Fitting an antibody to the strands of ribosomal protein bS6

How do you bind a surface where oil and charge lie side by side? Our site is made largely of beta strands, with leucine, isoleucine and aromatic side chains set among lysine, arginine and glutamate. A partner has to cover the nonpolar groups without stranding the charged ones away from water. The target is small ribosomal subunit protein bS6 from Hippea, and the binder is an antibody Fv. Every structure and binding effect here comes from computation, and none has been measured.

The target sequence: MRYYELLYIVRPTMGEDELKAFIEGVAERIKAEGGEILKNEVWQKRSLAYPIKKFKQGYYILVHYKSEADTPKRIEEFLRLKEDVLRFITTYMLKKDIKVYENKKEEDGKSE

The starting antibody: VH: EVQLEESGPELVRPGTSVKISCKASGYIGDSMILGWVKQRPGHGFEWIGDIIARMEVTTNNEKFRGKAILTADTSSSTAYMQLSSLTSEDSAVYFCARRSSFFSPFDYWGQGTSVTVSS VL: DIVLTQAAFSNPVTLGASASISCRSSKSLDSSSFGTTLYWYLQKPGQSPQLLIYQVSNRVSGAPDRFSGSGSGTDFTLRISRVEAEDVGVYYCAQEFGWFPTFGGGTKLEIK

Structure prediction before any mutation:
Amino acid sequence: MRYYELLYIVRPTMGEDELKAFIEGVAERIKAEGGEILKNEVWQKRSLAYPIKKFKQGYYILVHYKSEADTPKRIEEFLRLKEDVLRFITTYMLKKDIKVYENKKEEDGKSE
Amino acid sequence: EVQLEESGPELVRPGTSVKISCKASGYIGDSMILGWVKQRPGHGFEWIGDIIARMEVTTNNEKFRGKAILTADTSSSTAYMQLSSLTSEDSAVYFCARRSSFFSPFDYWGQGTSVTVSS
Amino acid sequence: DIVLTQAAFSNPVTLGASASISCRSSKSLDSSSFGTTLYWYLQKPGQSPQLLIYQVSNRVSGAPDRFSGSGSGTDFTLRISRVEAEDVGVYYCAQEFGWFPTFGGGTKLEIK
């Protein structure tokens, strides 16, 4: 099991409800491929340096998840098929960022 | 250890362009995230933008739209910033700096490139 | 943009005394997901900035333990105990909420 950071960018023309449903759908696909979602957040709409599929902006979505090593490839294959997705990248999370989730998990267990 | 080496000082005329380079050595991070920051005396630091080189995208400060163009060459671990239509307001020290991940602050900085725009 | 406000000068201090540098944000920097993205940098004369403190209170490796950060919401403080001559420079707070870095105006540490 390893910790991953996924950043993906979707077209800026999604409505608020459509965007929420899309983001949740990606998270559900990560779970279906054996991942555990740690974070799933929209970063602000940002300008792109050059147009991608004729869009000059995009919504940036950041996902932290924990999974087996094969999961990231399957998620990227899924994202590659979505026309609303302009770009994506998956990287390993840094140890300091992983520690934040380990501490949060420990605190949640104590508050029970 | 990460080191960022910027290109040397530039003395340029108004209305021209300049391109500054930033070459990284050591582990720069899987996404190769490099940002650029402007420093003028009395004005502090202004973030210009980041390039996420392996994703081939930038996040830019709107204030610098049309002024600064960020590019990178991942094979040489080098980022570039081109400043266009130079005026005296562009005279500053320009730093490149890296992020080790999307959540990281700028933890390693180049030595700075002085740009002087003179008439 | 989130504005960070610092006084331009600290109160002058003698060597070995304590100094405090304040930073006030125009918006709360608290985040349940990313932690509080408030950082402290030192720029010594003629040098590049160096990161001292990340996420309010965490010292980077190599930062002397006489540097400590505290605060939450909109009010943050860098404290320097036992000030040394090498601590001379300008201290900047910085924030990156929403991946939009902004910097305070800097506070120059003066030694008497």

HC and LC mark the antibody's heavy and light chains, each numbered sequentially, and residues without either label belong to the target. Each trial makes replacements in the best design so far, which we call the template.

We begin with HC I52V/R54F, in CDR-H2. HC Ile52 grazes Leu7, and HC Arg54 grazes Ile89. The pair is predicted to weaken binding, so the template stays. The variant finds no reliable pose, and such faint original contacts do little to explain why. Perhaps these residues help shape the loop.

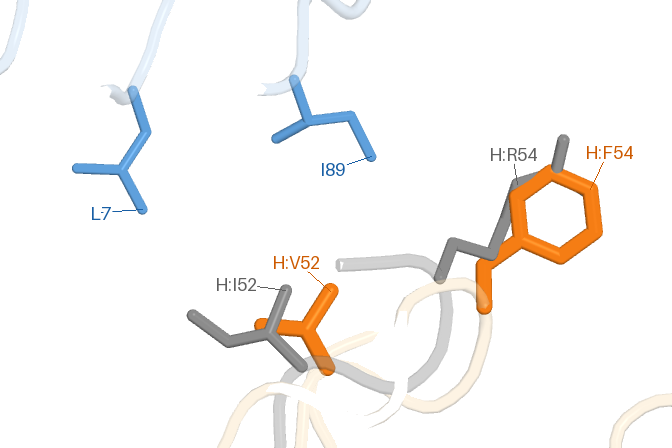
HC I52V/R54F laid onto the template's pose near Leu7 and Ile89, with old side chains gray, new ones orange and target residues blue. These views use one predicted model apiece and draw its polar contacts as dashes; the text follows the consensus of the predictions, so the two can differ.

Trial 2 is HC R54Y/T59V. HC Arg54 lies at the edge of Ile89, while HC Thr59 rests against Arg46 and Tyr60. By the model, this variant is less likely to bind, and its placement is uncertain. Valine has threonine's shape without the hydroxyl, which may suit these polar neighbors poorly, though the lost arginine could equally be responsible.

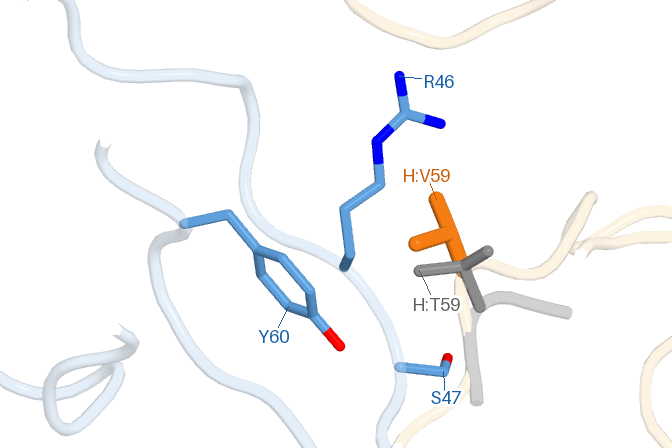
HC T59V beside Arg46, Ser47 and Tyr60.

Next comes HC I52Y/S104T. HC Ile52 brushes Leu7, and HC Ser104, in CDR-H3, brushes Leu94 and Lys96. The modelled interface deteriorates, leaving no trustworthy arrangement to inspect. A smaller and a larger residue at HC 52 have now both accompanied a setback, so isoleucine may fit particularly well, but neither was tested alone.

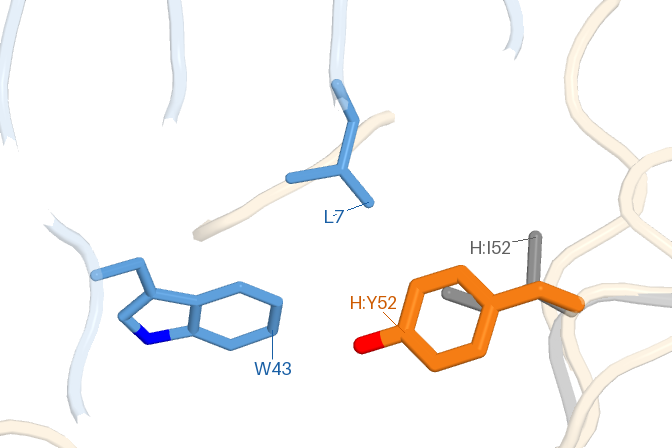
HC I52Y near Leu7 and Trp43.

In trial 4, HC D30F/R54L replaces an aspartate lying against Thr91 and the arginine skimming Ile89. This is predicted to be harmful, and the complex cannot be placed with confidence. Two charges give way to hydrophobic groups, which may be a poor exchange at a rim that water can reach.

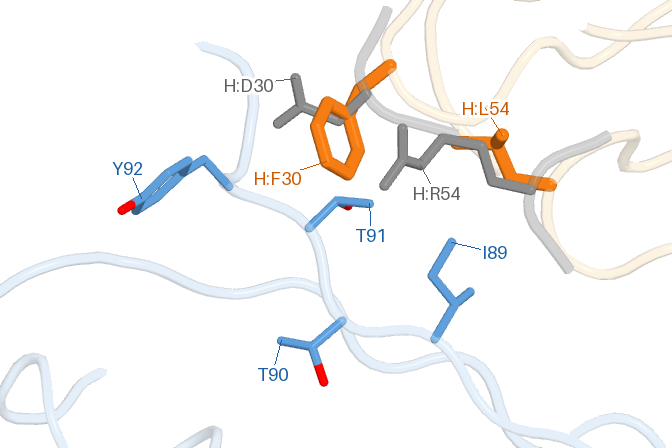
HC D30F/R54L alongside Ile89, Thr90, Thr91 and Tyr92.

Trial 5 combines HC F103Y with LC F34I. HC Phe103 nestles against Trp43, Leu62 and His64, and LC Phe34 against Lys39, Glu41 and Trp43. The pair is predicted to be harmless but no help, and we keep the template. The tyrosine shifts to Lys39, which the isoleucine only just reaches, and HC Ser101 leaves Leu94. Meanwhile HC Thr59 forms a hydrogen bond to Arg46, and HC Ser104 to Asp97. These polar gains may offset the lost aromatic packing.

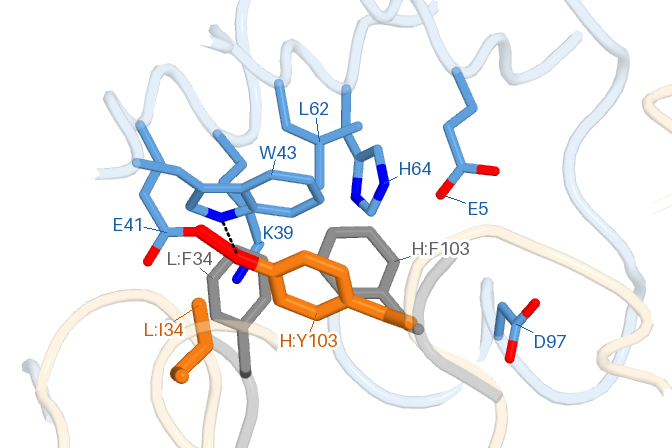
HC F103Y and LC F34I among Lys39, Glu41, Trp43, Leu62 and His64.

Trial 6 is LC F100L, in CDR-L3, where the phenylalanine makes only glancing contact with Arg46. The modelled interface improves, and this becomes the template. The leucine itself holds no lasting contact with the target, but LC Trp99 moves from Trp43 to Arg46. HC Thr58 makes a backbone-to-backbone hydrogen bond with Ala49, and HC Arg65 trades Ser47 for the backbone of Leu48, while HC Phe102 loses its backbone bond to Glu5. The smaller side chain seems to let the antibody settle closer against the target's loop.

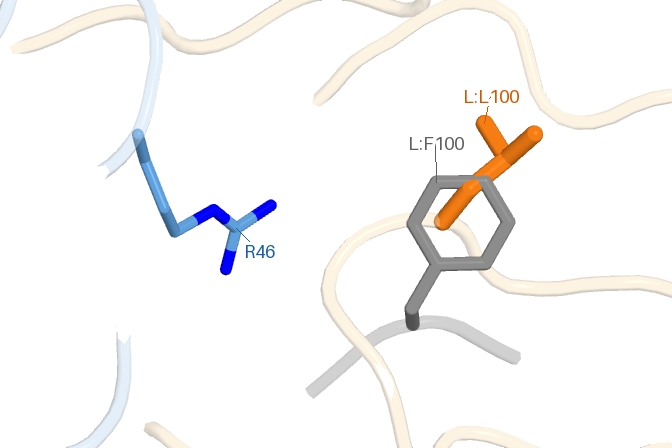
LC F100L next to Arg46.

Now consider HC F102L with LC Y54F. HC Phe102 covers Glu5, Leu7 and Ile89, whereas LC Tyr54, in the framework, has no persistent target contact. The combination is predicted to weaken binding sharply, and no dependable pose emerges. Leucine may be unable to span the surface that the flat ring covers, although the missing tyrosine hydroxyl could also matter.

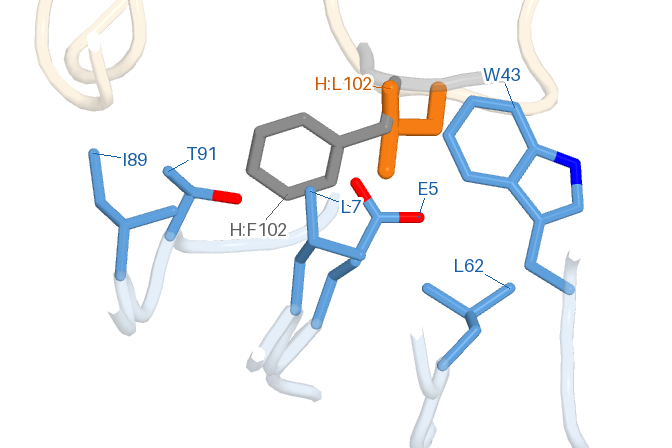
HC F102L amid Glu5, Leu7, Trp43, Leu62, Ile89 and Thr91.

Trial 8 pairs HC S100L with LC F34L. The serine sits against Leu94, and the phenylalanine lies along Glu41, Val42 and Trp43. The model finds this variant far less likely to bind and cannot settle on its position. Since isoleucine was tolerated at LC 34, crowding at HC 100 is a reasonable suspect. But leucine has a different shape, and both the template and the accompanying replacement differ too.

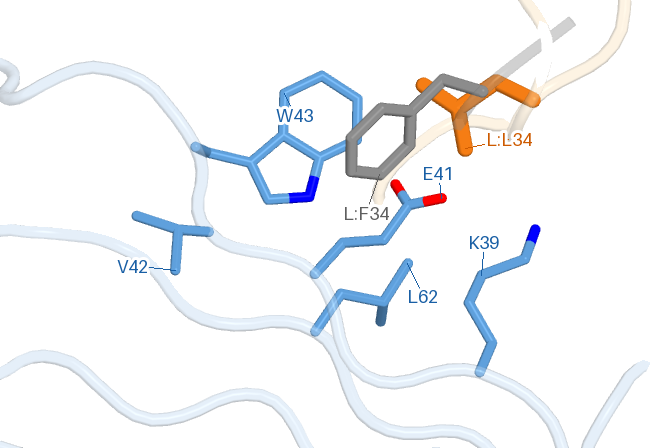
LC F34L facing Lys39, Glu41, Val42, Trp43 and Leu62.

Trial 9 is LC S31D/W99S. LC Ser31 does not regularly touch the target, while LC Trp99 now leans on Gln44, Arg46 and Ser47. The pair is predicted to strengthen binding, and we carry both forward. LC Ser99 hydrogen-bonds to Arg46 through backbone, and LC Gly98 gains a backbone bond to Gln44, though HC Thr59 slips off Tyr60. Removing the bulky indole may let the loop approach the strand. The aspartate makes no steady contact, but could contribute from a distance.

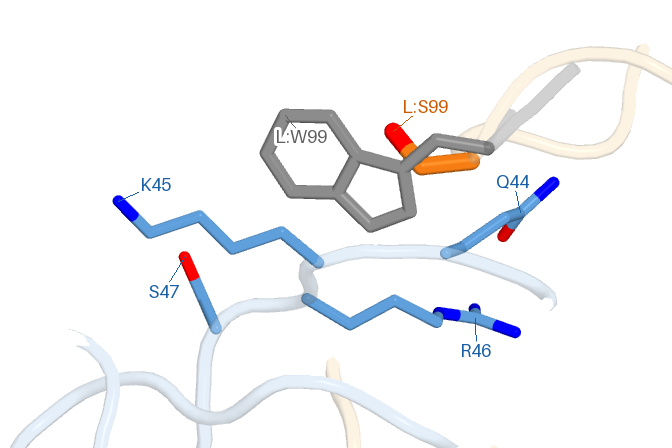
LC W99S beside Gln44, Lys45, Arg46 and Ser47.

In trial 10, HC I33F and LC T37Q replace residues in CDR-H1 and CDR-L1, neither in sustained contact with the target. The result is predicted to be helpful, and it becomes our template. The new residues also stay clear of the target. HC Phe102 gains packing on Leu62, while LC Ser33 loses a hydrogen bond to Glu41 and LC Phe97 a backbone bond to Gln44. Better support of the binding loops is plausible, but the contacts leave the gain largely unexplained.

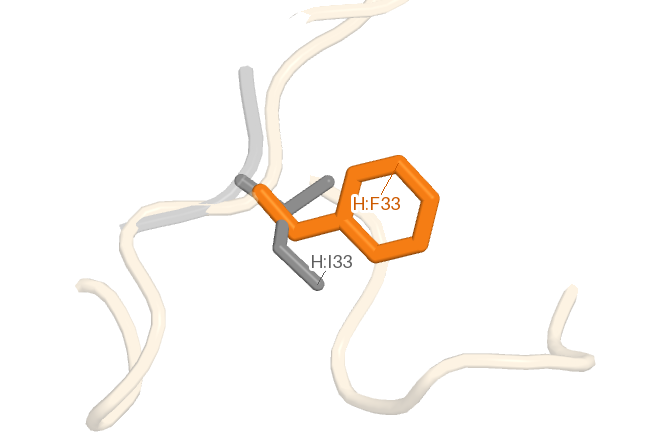
HC I33F, with no target residue close enough to be drawn.

Trial 11 is HC S31R, replacing a serine that lightly touches Ile89 and Thr91. The modelled interface deteriorates, and the serine stays. The arginine merely skims Tyr92 and Leu94, and HC Phe102 comes away from Glu5 and Ile89. It appears to disturb useful packing without finding a partner of its own.

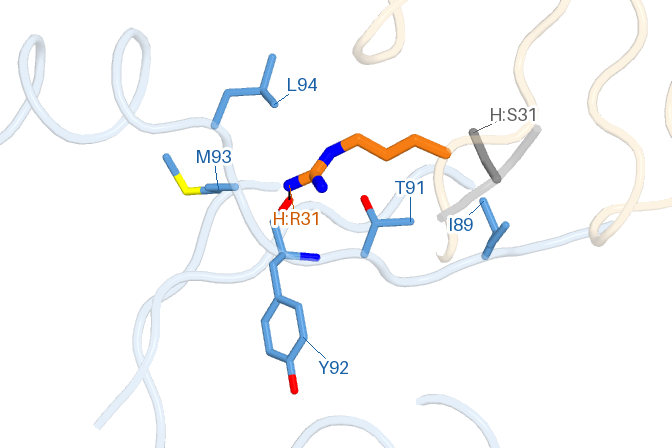
HC S31R near Ile89, Thr91, Tyr92, Met93 and Leu94.

With HC R54I/V57Y, we change the arginine bordering Ile89 and a valine tucked against Ile9 and Arg87. This is predicted to be very harmful, with no credible pose. Tyrosine may be too large for the valine's space. Notice also that every variant lacking HC Arg54 has lost its pose, though always with a second replacement present.

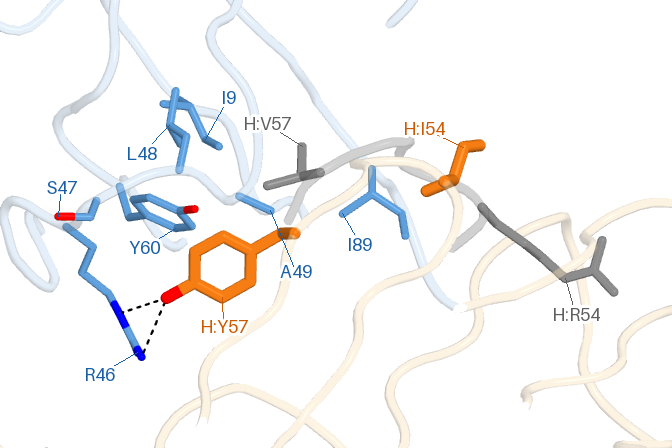
HC R54I/V57Y, with target residues including Ile9, Tyr60 and Ile89.

Trial 13, HC S31K, returns to the serine on the fringe of Ile89 and Thr91. Predicted binding is essentially unchanged, so the template stands. The lysine forms a salt bridge with Glu5, packs on Ile89 and Thr91, and hydrogen-bonds to Thr91. LC Ser33 regains its bond to Glu41, but HC Phe102 again loses Ile89. Both long, basic residues thus seem to disturb that ring, and only lysine compensates with good contacts.

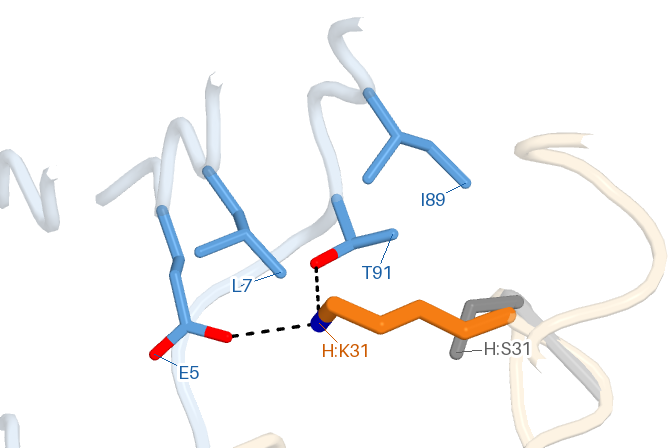
HC S31K with Glu5, Leu7, Ile89 and Thr91.

Trial 14 is HC M55L/S101G. The methionine stretches across Leu7, Ile9, Arg87, Phe88 and Ile89, and the serine rests on Leu94. By the model, binding becomes much less likely. Leucine keeps Arg87, Phe88 and Ile89 and adds a backbone bond to Arg87, but loses Leu7 and Ile9. Glycine hardly touches Glu5 and Leu94. HC Thr58, HC Asn60 and HC Arg65 all lose contacts with Ala49, apparently outweighing gains at Arg46, Leu94 and Lys39. Leucine may lack methionine's reach, and glycine may loosen CDR-H3.

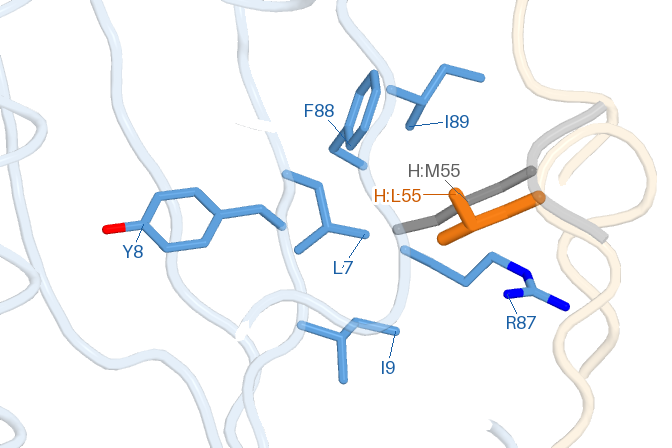
HC M55L against Leu7, Tyr8, Ile9, Arg87, Phe88 and Ile89.

The best design is therefore the template from trial 10, carrying HC I33F and LC S31D/T37Q/W99S/F100L. It is predicted to bind far better than the start, with moderate confidence in the modelled interface.

Its sequence: VH: EVQLEESGPELVRPGTSVKISCKASGYIGDSMFLGWVKQRPGHGFEWIGDIIARMEVTTNNEKFRGKAILTADTSSSTAYMQLSSLTSEDSAVYFCARRSSFFSPFDYWGQGTSVTVSS VL: DIVLTQAAFSNPVTLGASASISCRSSKSLDDSSFGTQLYWYLQKPGQSPQLLIYQVSNRVSGAPDRFSGSGSGTDFTLRISRVEAEDVGVYYCAQEFGSLPTFGGGTKLEIK

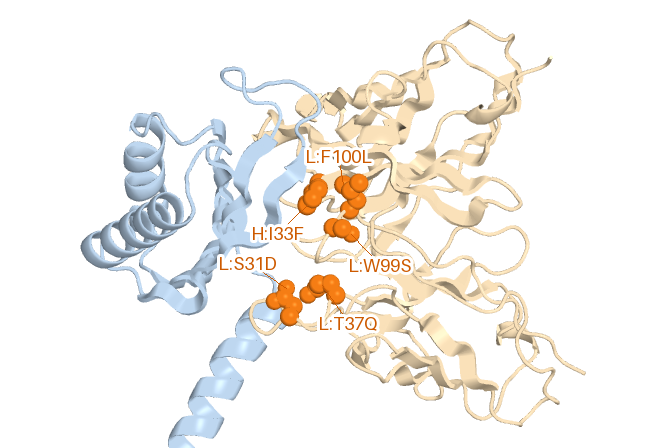
The final complex, with the target pale blue, the antibody pale orange and side chains that differ from the start as orange spheres.

So what does this target want? The predictions favor a long, flexible hydrophobic side chain at HC 55 across Leu7, Ile9 and Ile89, a compact one at HC 57, and a phenylalanine at HC 102 covering Leu7, Leu62 and Ile89. HC Phe103 and LC Phe34 pack around Trp43, although replacing them together was tolerated.

Along Gln44 to Ala49, the predictions favor close approach and backbone hydrogen bonds, made in the final model by LC Glu96, HC Thr58 and HC Arg65. Smaller side chains at LC 100 and probably LC 99 seem to help. HC Asp50 supplies a salt bridge to Arg46, though HC Arg99 puts a like charge nearby.

The models advise against arginine at HC 31. More tentatively, since these replacements came in pairs, they discourage bulk at HC 57 or HC 100, glycine at HC 101, and disturbing HC Ile52, HC Arg54 or the polar HC Asp30 and HC Thr59. They favor keeping the hydrophobic center covered and adjusting the residues that position the loops around it.